The starting design was a 67-residue minibinder that laid two helices against the arginine repressor of Lachnospira eligens.

Target sequence: MKTDRHKKILEVIDRYEVGTQEELAKILNDEGYNVTQATVSRDIRELNLSKVSVDGKRTRYATLTKDKPVASDKFLTVLKEGFVSMDMAQNILVIKTAPGMAMAVCAAIDALEWNEIVGSIAGDDTIMCAVRTVNDTLLVMNKIKKLIKNN

Starting binder: SYEFKKRMLPELAFIIGERIRRMKAAAESGGGVTEEERQRALRVTLILIAIYLDIKREVQEEEAENQ

In silico complex, binder last:
């Protein structure tokens, strides 16, 4: 499926210094994706990838938007400060927060960039997260429990 | 991601503004909140401002690297 190939491409360019389409195609084919250079070229356009300078002499593929960790310890503090409880309704994760904290807590959760969460909305004291599957909802709940439990 | 950070800046600005308005309204009404609640609201608002400034700096640095 194209989505799986695109996810692998993003993993590969993050993990390795991939400087050519041929290198990317080789790595994907070594992992069993059976792609042509034409397919890889189209994927590069669809993923909005470009070559960036490493040190002025070498280039590598990267997204046009750099993926850097956001101030996750500060976001974690916001999450802990506002979080009250959570429960699930099938694939909807409902999070209750301190009054007026739902938007801030939701921003902290968004900053985690978890693929399991399709989207979310926040009111005053309630966040509703749409999650991909019921099993993923359980996974997300466990991940949030761990974040809140850790010191 | 860079696109996520850029999208977050206006959202954080709105959230910070709403929190400041809420704290002002509570102060003007003569309370209705405990001292602990008041201190938590201030602490969270200051943390959000710090996050906003961190993200703004990261976006500016990434834009400079892409020049």
């Amino acid at each position: 499926m194209k989505t799986d190939r695109h996810k692998k491409i993003l993993e590969v360019i993050d993990r390795y210094e991939v400087g050519t389409q041929e290198e990317l195609a080789k790595i994907l084919n070594d992992e069993g994706y059976n792609v042509t250079q034409a397919t890889v070229s189209r994927d590069i356009r669809e993923l909005n990838l470009s070559k960036v300078s490493v040190d002025g002499k070498r280039t590598r593929y990267a997204t046009l938007t750099k993926d850097k960790p956001v101030a996750s310890d500060k976001f974690l503090t916001v999450l802990k400060e506002g979080f009250v409880s959570m429960d699930m309704a099938q694939n909807i994760l409902v999070i209750k927060t301190a009054p007026g904290m739902a938007m801030a807590v939701c921003a902290a959760i968004d900053a985690l960039e978890w693929n399991e969460i399709v989207g979310s909305i926040a009111g005053d004291d309630t966040i509703m997260c749409a999650v991909r599957t019921v099993n993923d909802t359980l996974l997300v709940m466990n991940k949030i429990k761990k974040l809140i439990k850790n010191n | 991601s860079y696109e996520f950070k850029k999208r977050m800046l206006p959202e954080l600005a709105f959230i910070i503004g709403e929190r400041i308005r809420r704290m002002k309204a509570a102060a003007e009404s003569g309370g209705g909140v405990t001292e602990e609640e008041r201190q938590r609201a201030l602490r969270v608002t200051l943390i959000l401002i710090a996050i906003y400034l961190d993200i703004k700096r990261e976006v500016q640095e990434e834009e400079a690297e892409n020049q």

All structures and binding effects described here were predicted by computation, and none was measured in the laboratory.

The binder's first helix set F4, M8, F14 and I15 along the target stretch from M103 to E113, with E11 near target D110 and R22 paired with target D124. Its second helix placed I47, L48, I51 and I55 over a patch formed by target K74, F75, T77 and V78. Salt bridges flanked this patch, from binder R43 to target E81 and from binder D54 to target K74.

## Mutant 1: E11R/I47L

E11R/I47L was predicted to stabilize the complex. Where E11 had held a negative charge beside target D110, arginine formed a salt bridge and also lay against target A107. L47 kept the contacts of isoleucine with target K74, T77 and V78. The charge reversal was thus the likelier cause, though the pair was not separated. Both mutations were carried forward.

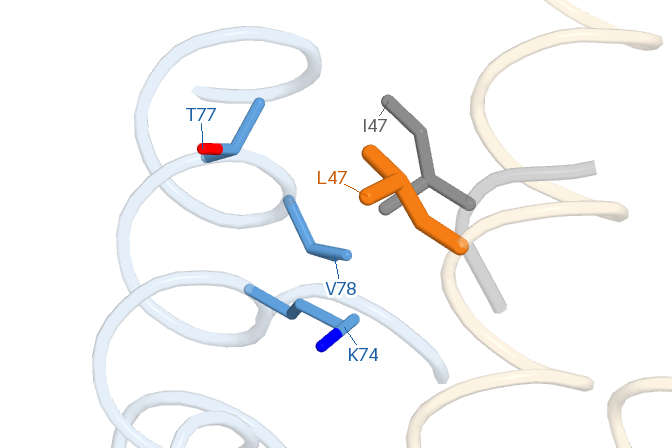
I47L beside target K74, T77 and V78, with the old side chain in gray, the new one in orange and target residues in blue. Here and below, any dashes link polar atoms that lie close in one sampled model; a bond that most other predictions lack is treated as absent in the text.

## Mutant 2: R11Y/E18W

R11Y/E18W left predicted affinity about level with the best design so far. On the first helix, tyrosine still touched target A107 but gave up the bridge to D110, while W18 reached target G100 and M103 from a previously unengaged position. The added surface may have offset the lost ion pair. Neither mutation was kept.

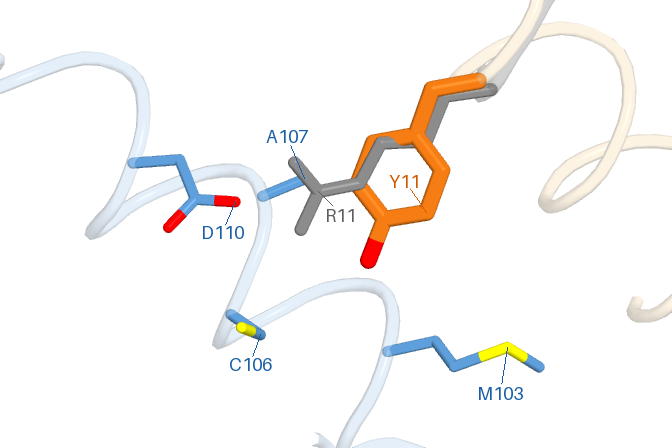
R11Y with target M103, C106, A107 and D110.

## Mutant 3: I51Y/D54W

Computed binding fell sharply with I51Y/D54W. Both original second-helix residues had engaged target K74, one by packing and the other by charge. Y51 instead met target A71 and F75, and W54 met target P69 and A71. These aromatic contacts apparently could not replace the hold on the lysine.

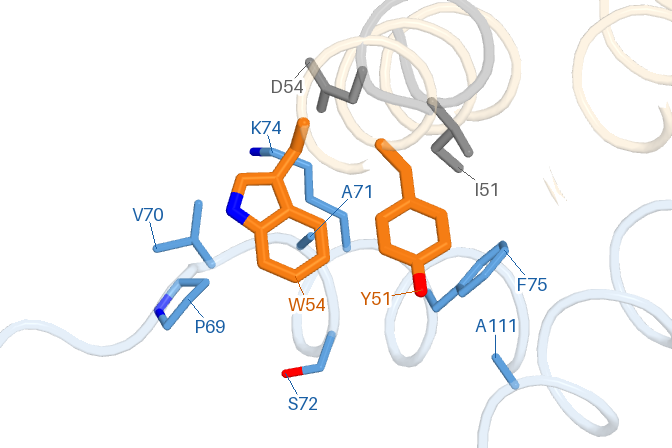
I51Y/D54W among target P69, A71, K74, F75 and their neighbors.

## Mutant 4: R11E/V59I

R11E/V59I was a far poorer predicted binder. Glutamate again faced target D110, turning an attraction into a repulsion. Binder position 59 made no lasting target contact with either side chain, so the charge at 11 was the probable cause.

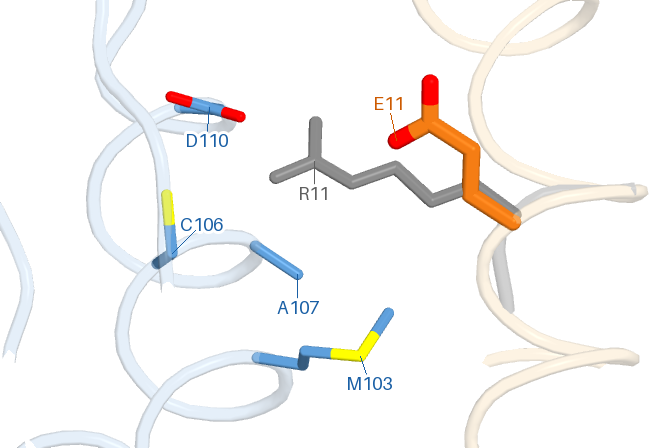
R11E with target M103, C106, A107 and D110.

## Mutant 5: F4K

F4K made little difference to predicted affinity and was not retained. Near the start of the first helix, phenylalanine had covered target D110, A111 and E113. In a shifted pose, lysine formed salt bridges with target D14 and E113, seemingly an even trade of packing for charge pairing.

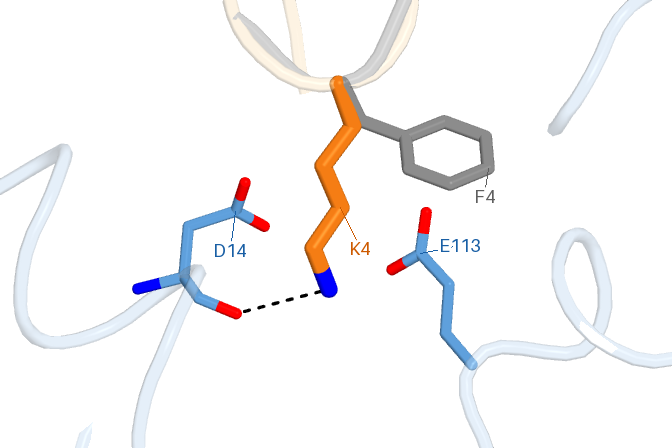
F4K near target D14 and E113, with the old binder superimposed on the new pose.

## Mutant 6: R11Q/R19M/D54E

R11Q/R19M/D54E was expected to enhance affinity slightly. Q11 lost arginine's contacts with target A107 and D110. M19 exchanged a hydrogen bond to the backbone of target G100 for nonpolar contact with target M101. E54, one methylene longer than aspartate, kept the bridge to target K74 while resting against that residue and V70. The gains at 19, 54 or both presumably outweighed the loss at 11, and this became the best design so far.

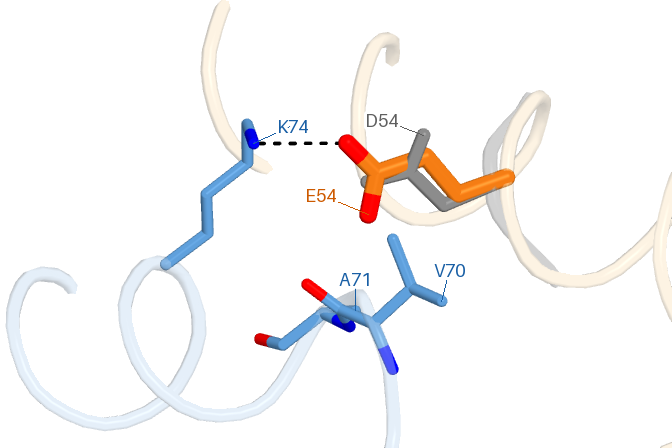
D54E beside target V70, A71 and K74.

## Mutant 7: F4M/M8W/E54D

With F4M/M8W/E54D, computed binding stayed about the same. The large ring of W8 spread beyond target F75 to A107, D110 and A111. However, M4 retained only target E113, and D54 kept only its bridge to target K74. Gains and losses may have cancelled, and the mutant was set aside.

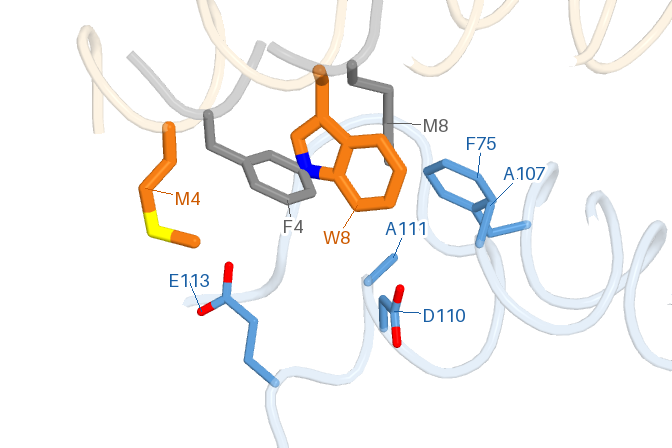
M8W and F4M with target F75, A107, D110, A111 and E113.

## Mutant 8: F4R/E54D/R57E

F4R/E54D/R57E was predicted neither to stabilize nor to destabilize the complex appreciably, and was not kept. R4 replaced the aromatic ring's coverage with a bridge to target E113 and a hydrogen bond to the backbone of target D110, again suggesting that this acidic edge accepted a cation. D54 still paired with target K74, and binder position 57 remained unengaged.

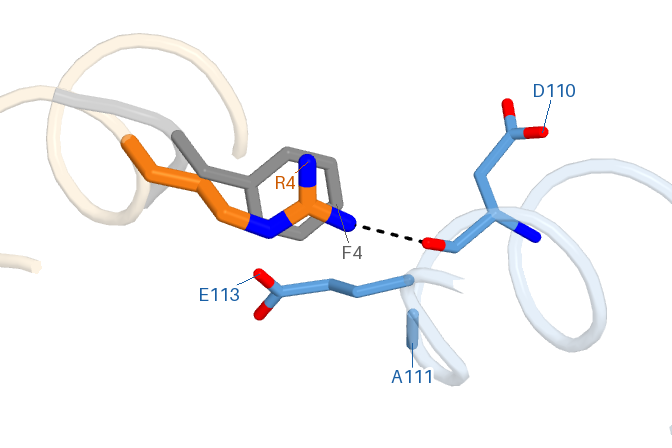
F4R beside target D110, A111 and E113.

## Mutant 9: Y2F/F14H/A50S

Predicted affinity hardly moved with Y2F/F14H/A50S. The hydroxyl of S50 added a hydrogen bond to target K74, but the more polar H14 only grazed target M103, where phenylalanine had sat firmly. F2 brushed target D67. None of the three was carried forward.

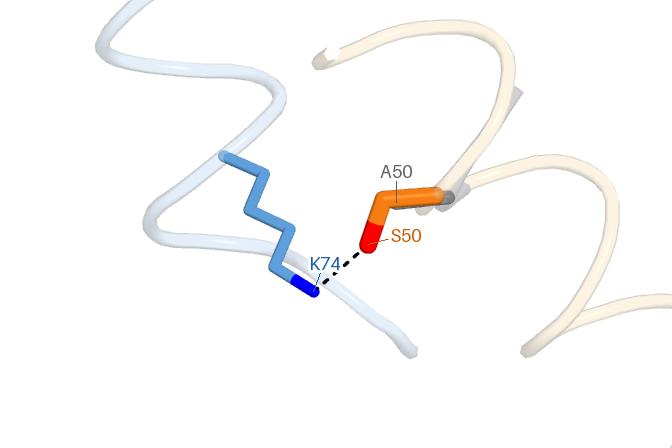
A50S next to target K74.

## Mutant 10: A41V/L47Y

A41V/L47Y was predicted to destabilize the complex. On the second helix, valine made fuller contact with target M101 than alanine had. Y47 stayed against target K74 and T77 but lost V78, suggesting that a branched aliphatic side chain fitted this patch better than a flat ring.

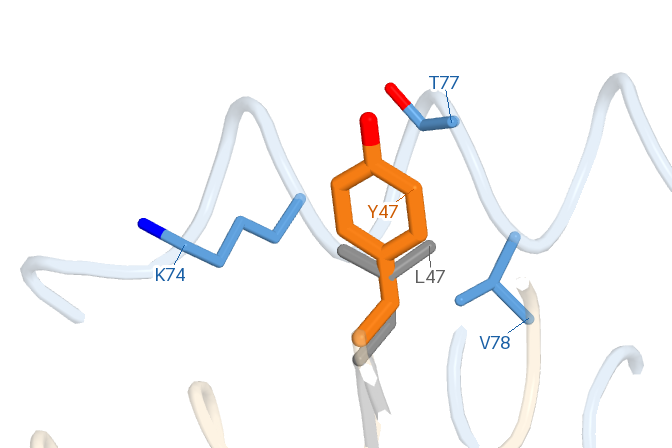
L47Y with target K74, T77 and V78.

## Mutant 11: Q11R

Predicted affinity was slightly higher with Q11R, which gave the new best design so far. Glutamine had made no lasting contact, whereas arginine regained target A107 and the bridge to D110. Beside the large loss in mutant 4, this small, isolated gain suggested that avoiding repulsion mattered more than forming the bridge.

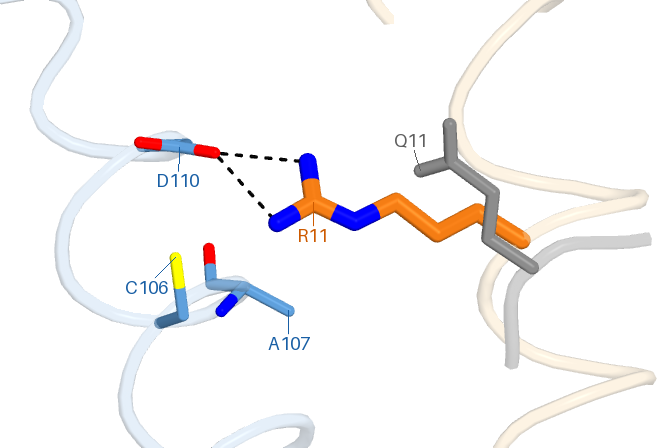
Q11R beside target C106, A107 and D110.

## Mutant 12: A41M/R43H

A41M/R43H was a comparable predicted binder and was not adopted. Histidine replaced the salt bridge to target E81 with a hydrogen bond. The longer M41 settled against target M101 as binder M19 lost that contact, so one methionine may simply have stood in for the other.

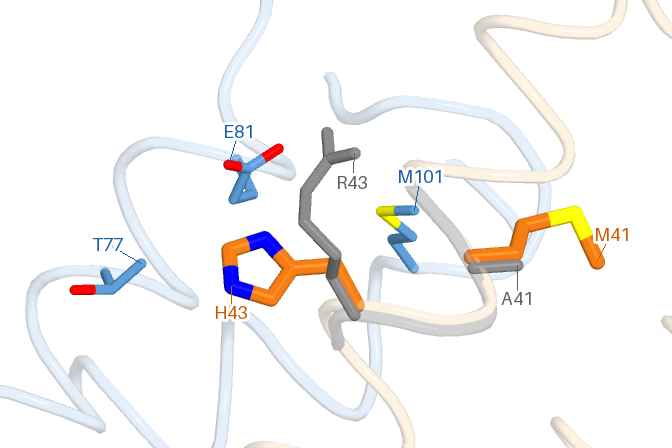
R43H and A41M with target T77, E81 and M101.

## Mutant 13: E54D/E65A

E54D/E65A had no clear effect on computed binding. The shorter D54 lost contact with target V70 and a hydrogen bond to the backbone of target A71, but preserved the K74 bridge, apparently the more important interaction. Binder position 65 had no steady partner before or after. The best design so far stood.

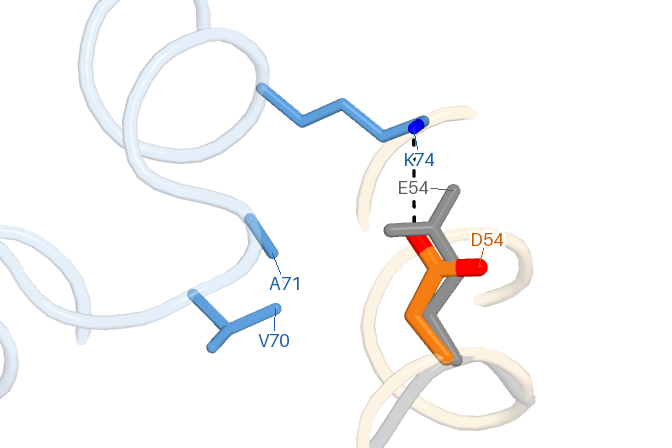
E54D beside target V70, A71 and K74.

## Mutant 14: I15D/R40W

I15D/R40W was expected to reduce affinity greatly. D15 lost target A104 and put a carboxylate against the nonpolar target M103, where shedding water would be costly. W40 touched target E81, A98 and M101 and still hydrogen-bonded to E81, but lacked arginine's salt bridge. Either mutation, or both, could have caused the drop.

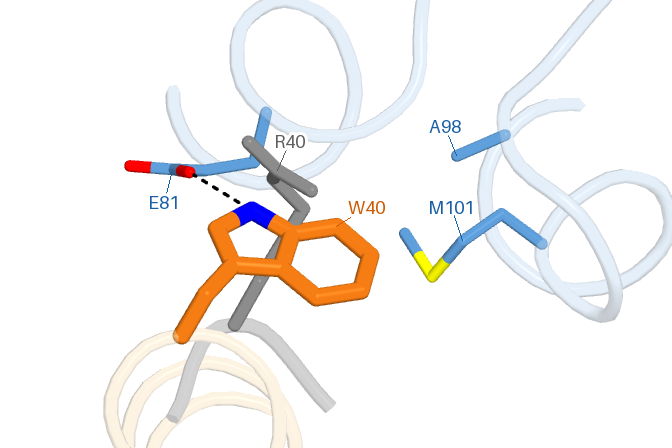
R40W with target E81, A98 and M101.

## Mutant 15: I51N/E65Y

Computed binding went down with I51N/E65Y. Asparagine stayed against target K74 and F75 and added a hydrogen bond to target S72, but its amide probably suited the phenyl ring less well than isoleucine had. New contacts from Y65 to target R42, D43 and E46 did not prevent the decline.

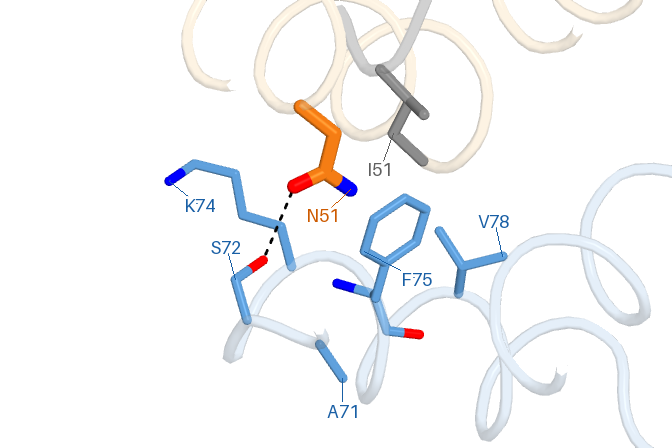
I51N among target A71, S72, K74, F75 and V78.

## Mutant 16: F4K

F4K, now made in mutant 11, again left predicted affinity essentially unchanged and was not kept. Lysine gave up the ring's contacts with target D110 and A111, and a salt bridge to target E113 plausibly compensated.

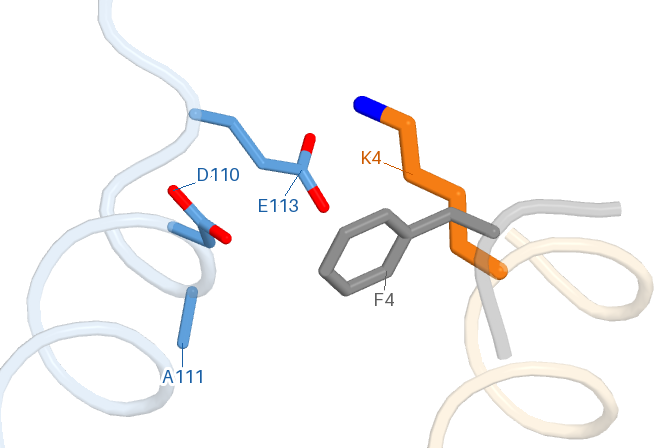
F4K beside target D110, A111 and E113.

## Mutant 17: A41N/E65A

A41N/E65A was neutral for computed binding. Like alanine, N41 only skimmed the target, near P99 and M101. In a shifted pose, the backbone of A65 hydrogen-bonded to target K7 without evident benefit. Both positions appeared peripheral, and neither mutation was retained.

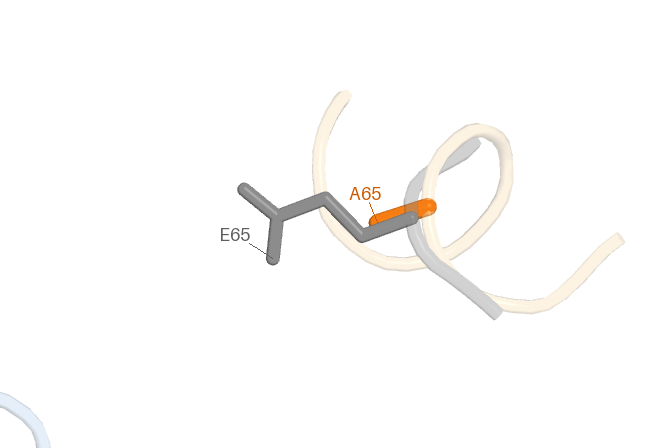
E65A with the old binder superimposed on the new pose and no target residue near enough to draw.

## Mutant 18: L47W/E54M

Predicted affinity was lower for L47W/E54M. W47 left target K74 and V78 to lie against T77 and E81. M54 touched target K68, V70 and A71 but had no charge to pair with K74. As in mutant 3, two residues let go of that lysine together, and their separate effects could not be told apart.

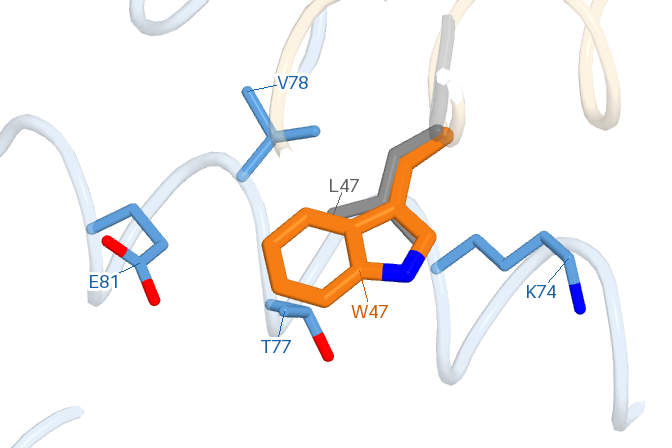
L47W with target K74, T77, V78 and E81.

## The resulting design

The best design overall was mutant 11. It carried E11R/R19M/I47L/D54E relative to the start and was a far better predicted binder, with a confidently modelled interface.

Final binder: SYEFKKRMLPRLAFIIGEMIRRMKAAAESGGGVTEEERQRALRVTLLLIAIYLEIKREVQEEEAENQ

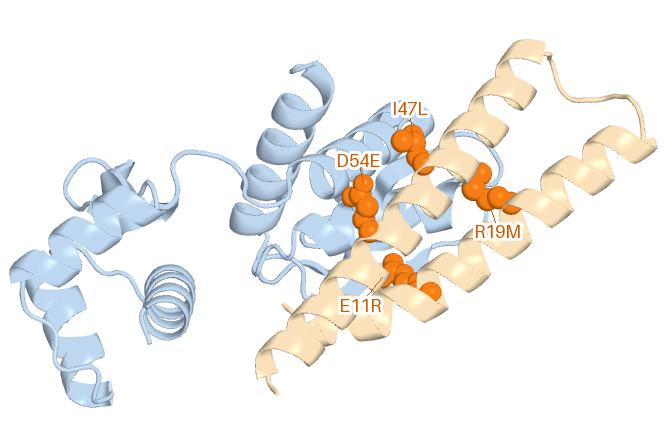
The whole final complex, with the target in pale blue, the binder in pale orange and side chains that differ from the start as orange spheres.

On the binder's first helix, the predictions favored arginine at 11, opposite target D110, and nonpolar side chains at 15 and 19, over target M101, M103 and A104. On the second, they favored branched aliphatic residues at 47 and 51 against target K74, F75 and V78, and an acid of either length at 54 to pair with K74. The best design also kept arginines at 40 and 43 beside target E81. Binder position 4 accepted a ring or a cation, and position 41 tolerated varied side chains.

The clearest thing to avoid was a negative charge at binder position 11. The predictions also disfavored mutants with large aromatics at 47, 51 or 54, asparagine at 51, no acid at 54, or aspartate at 15 together with tryptophan at 40, although each of these was seen only alongside a second mutation.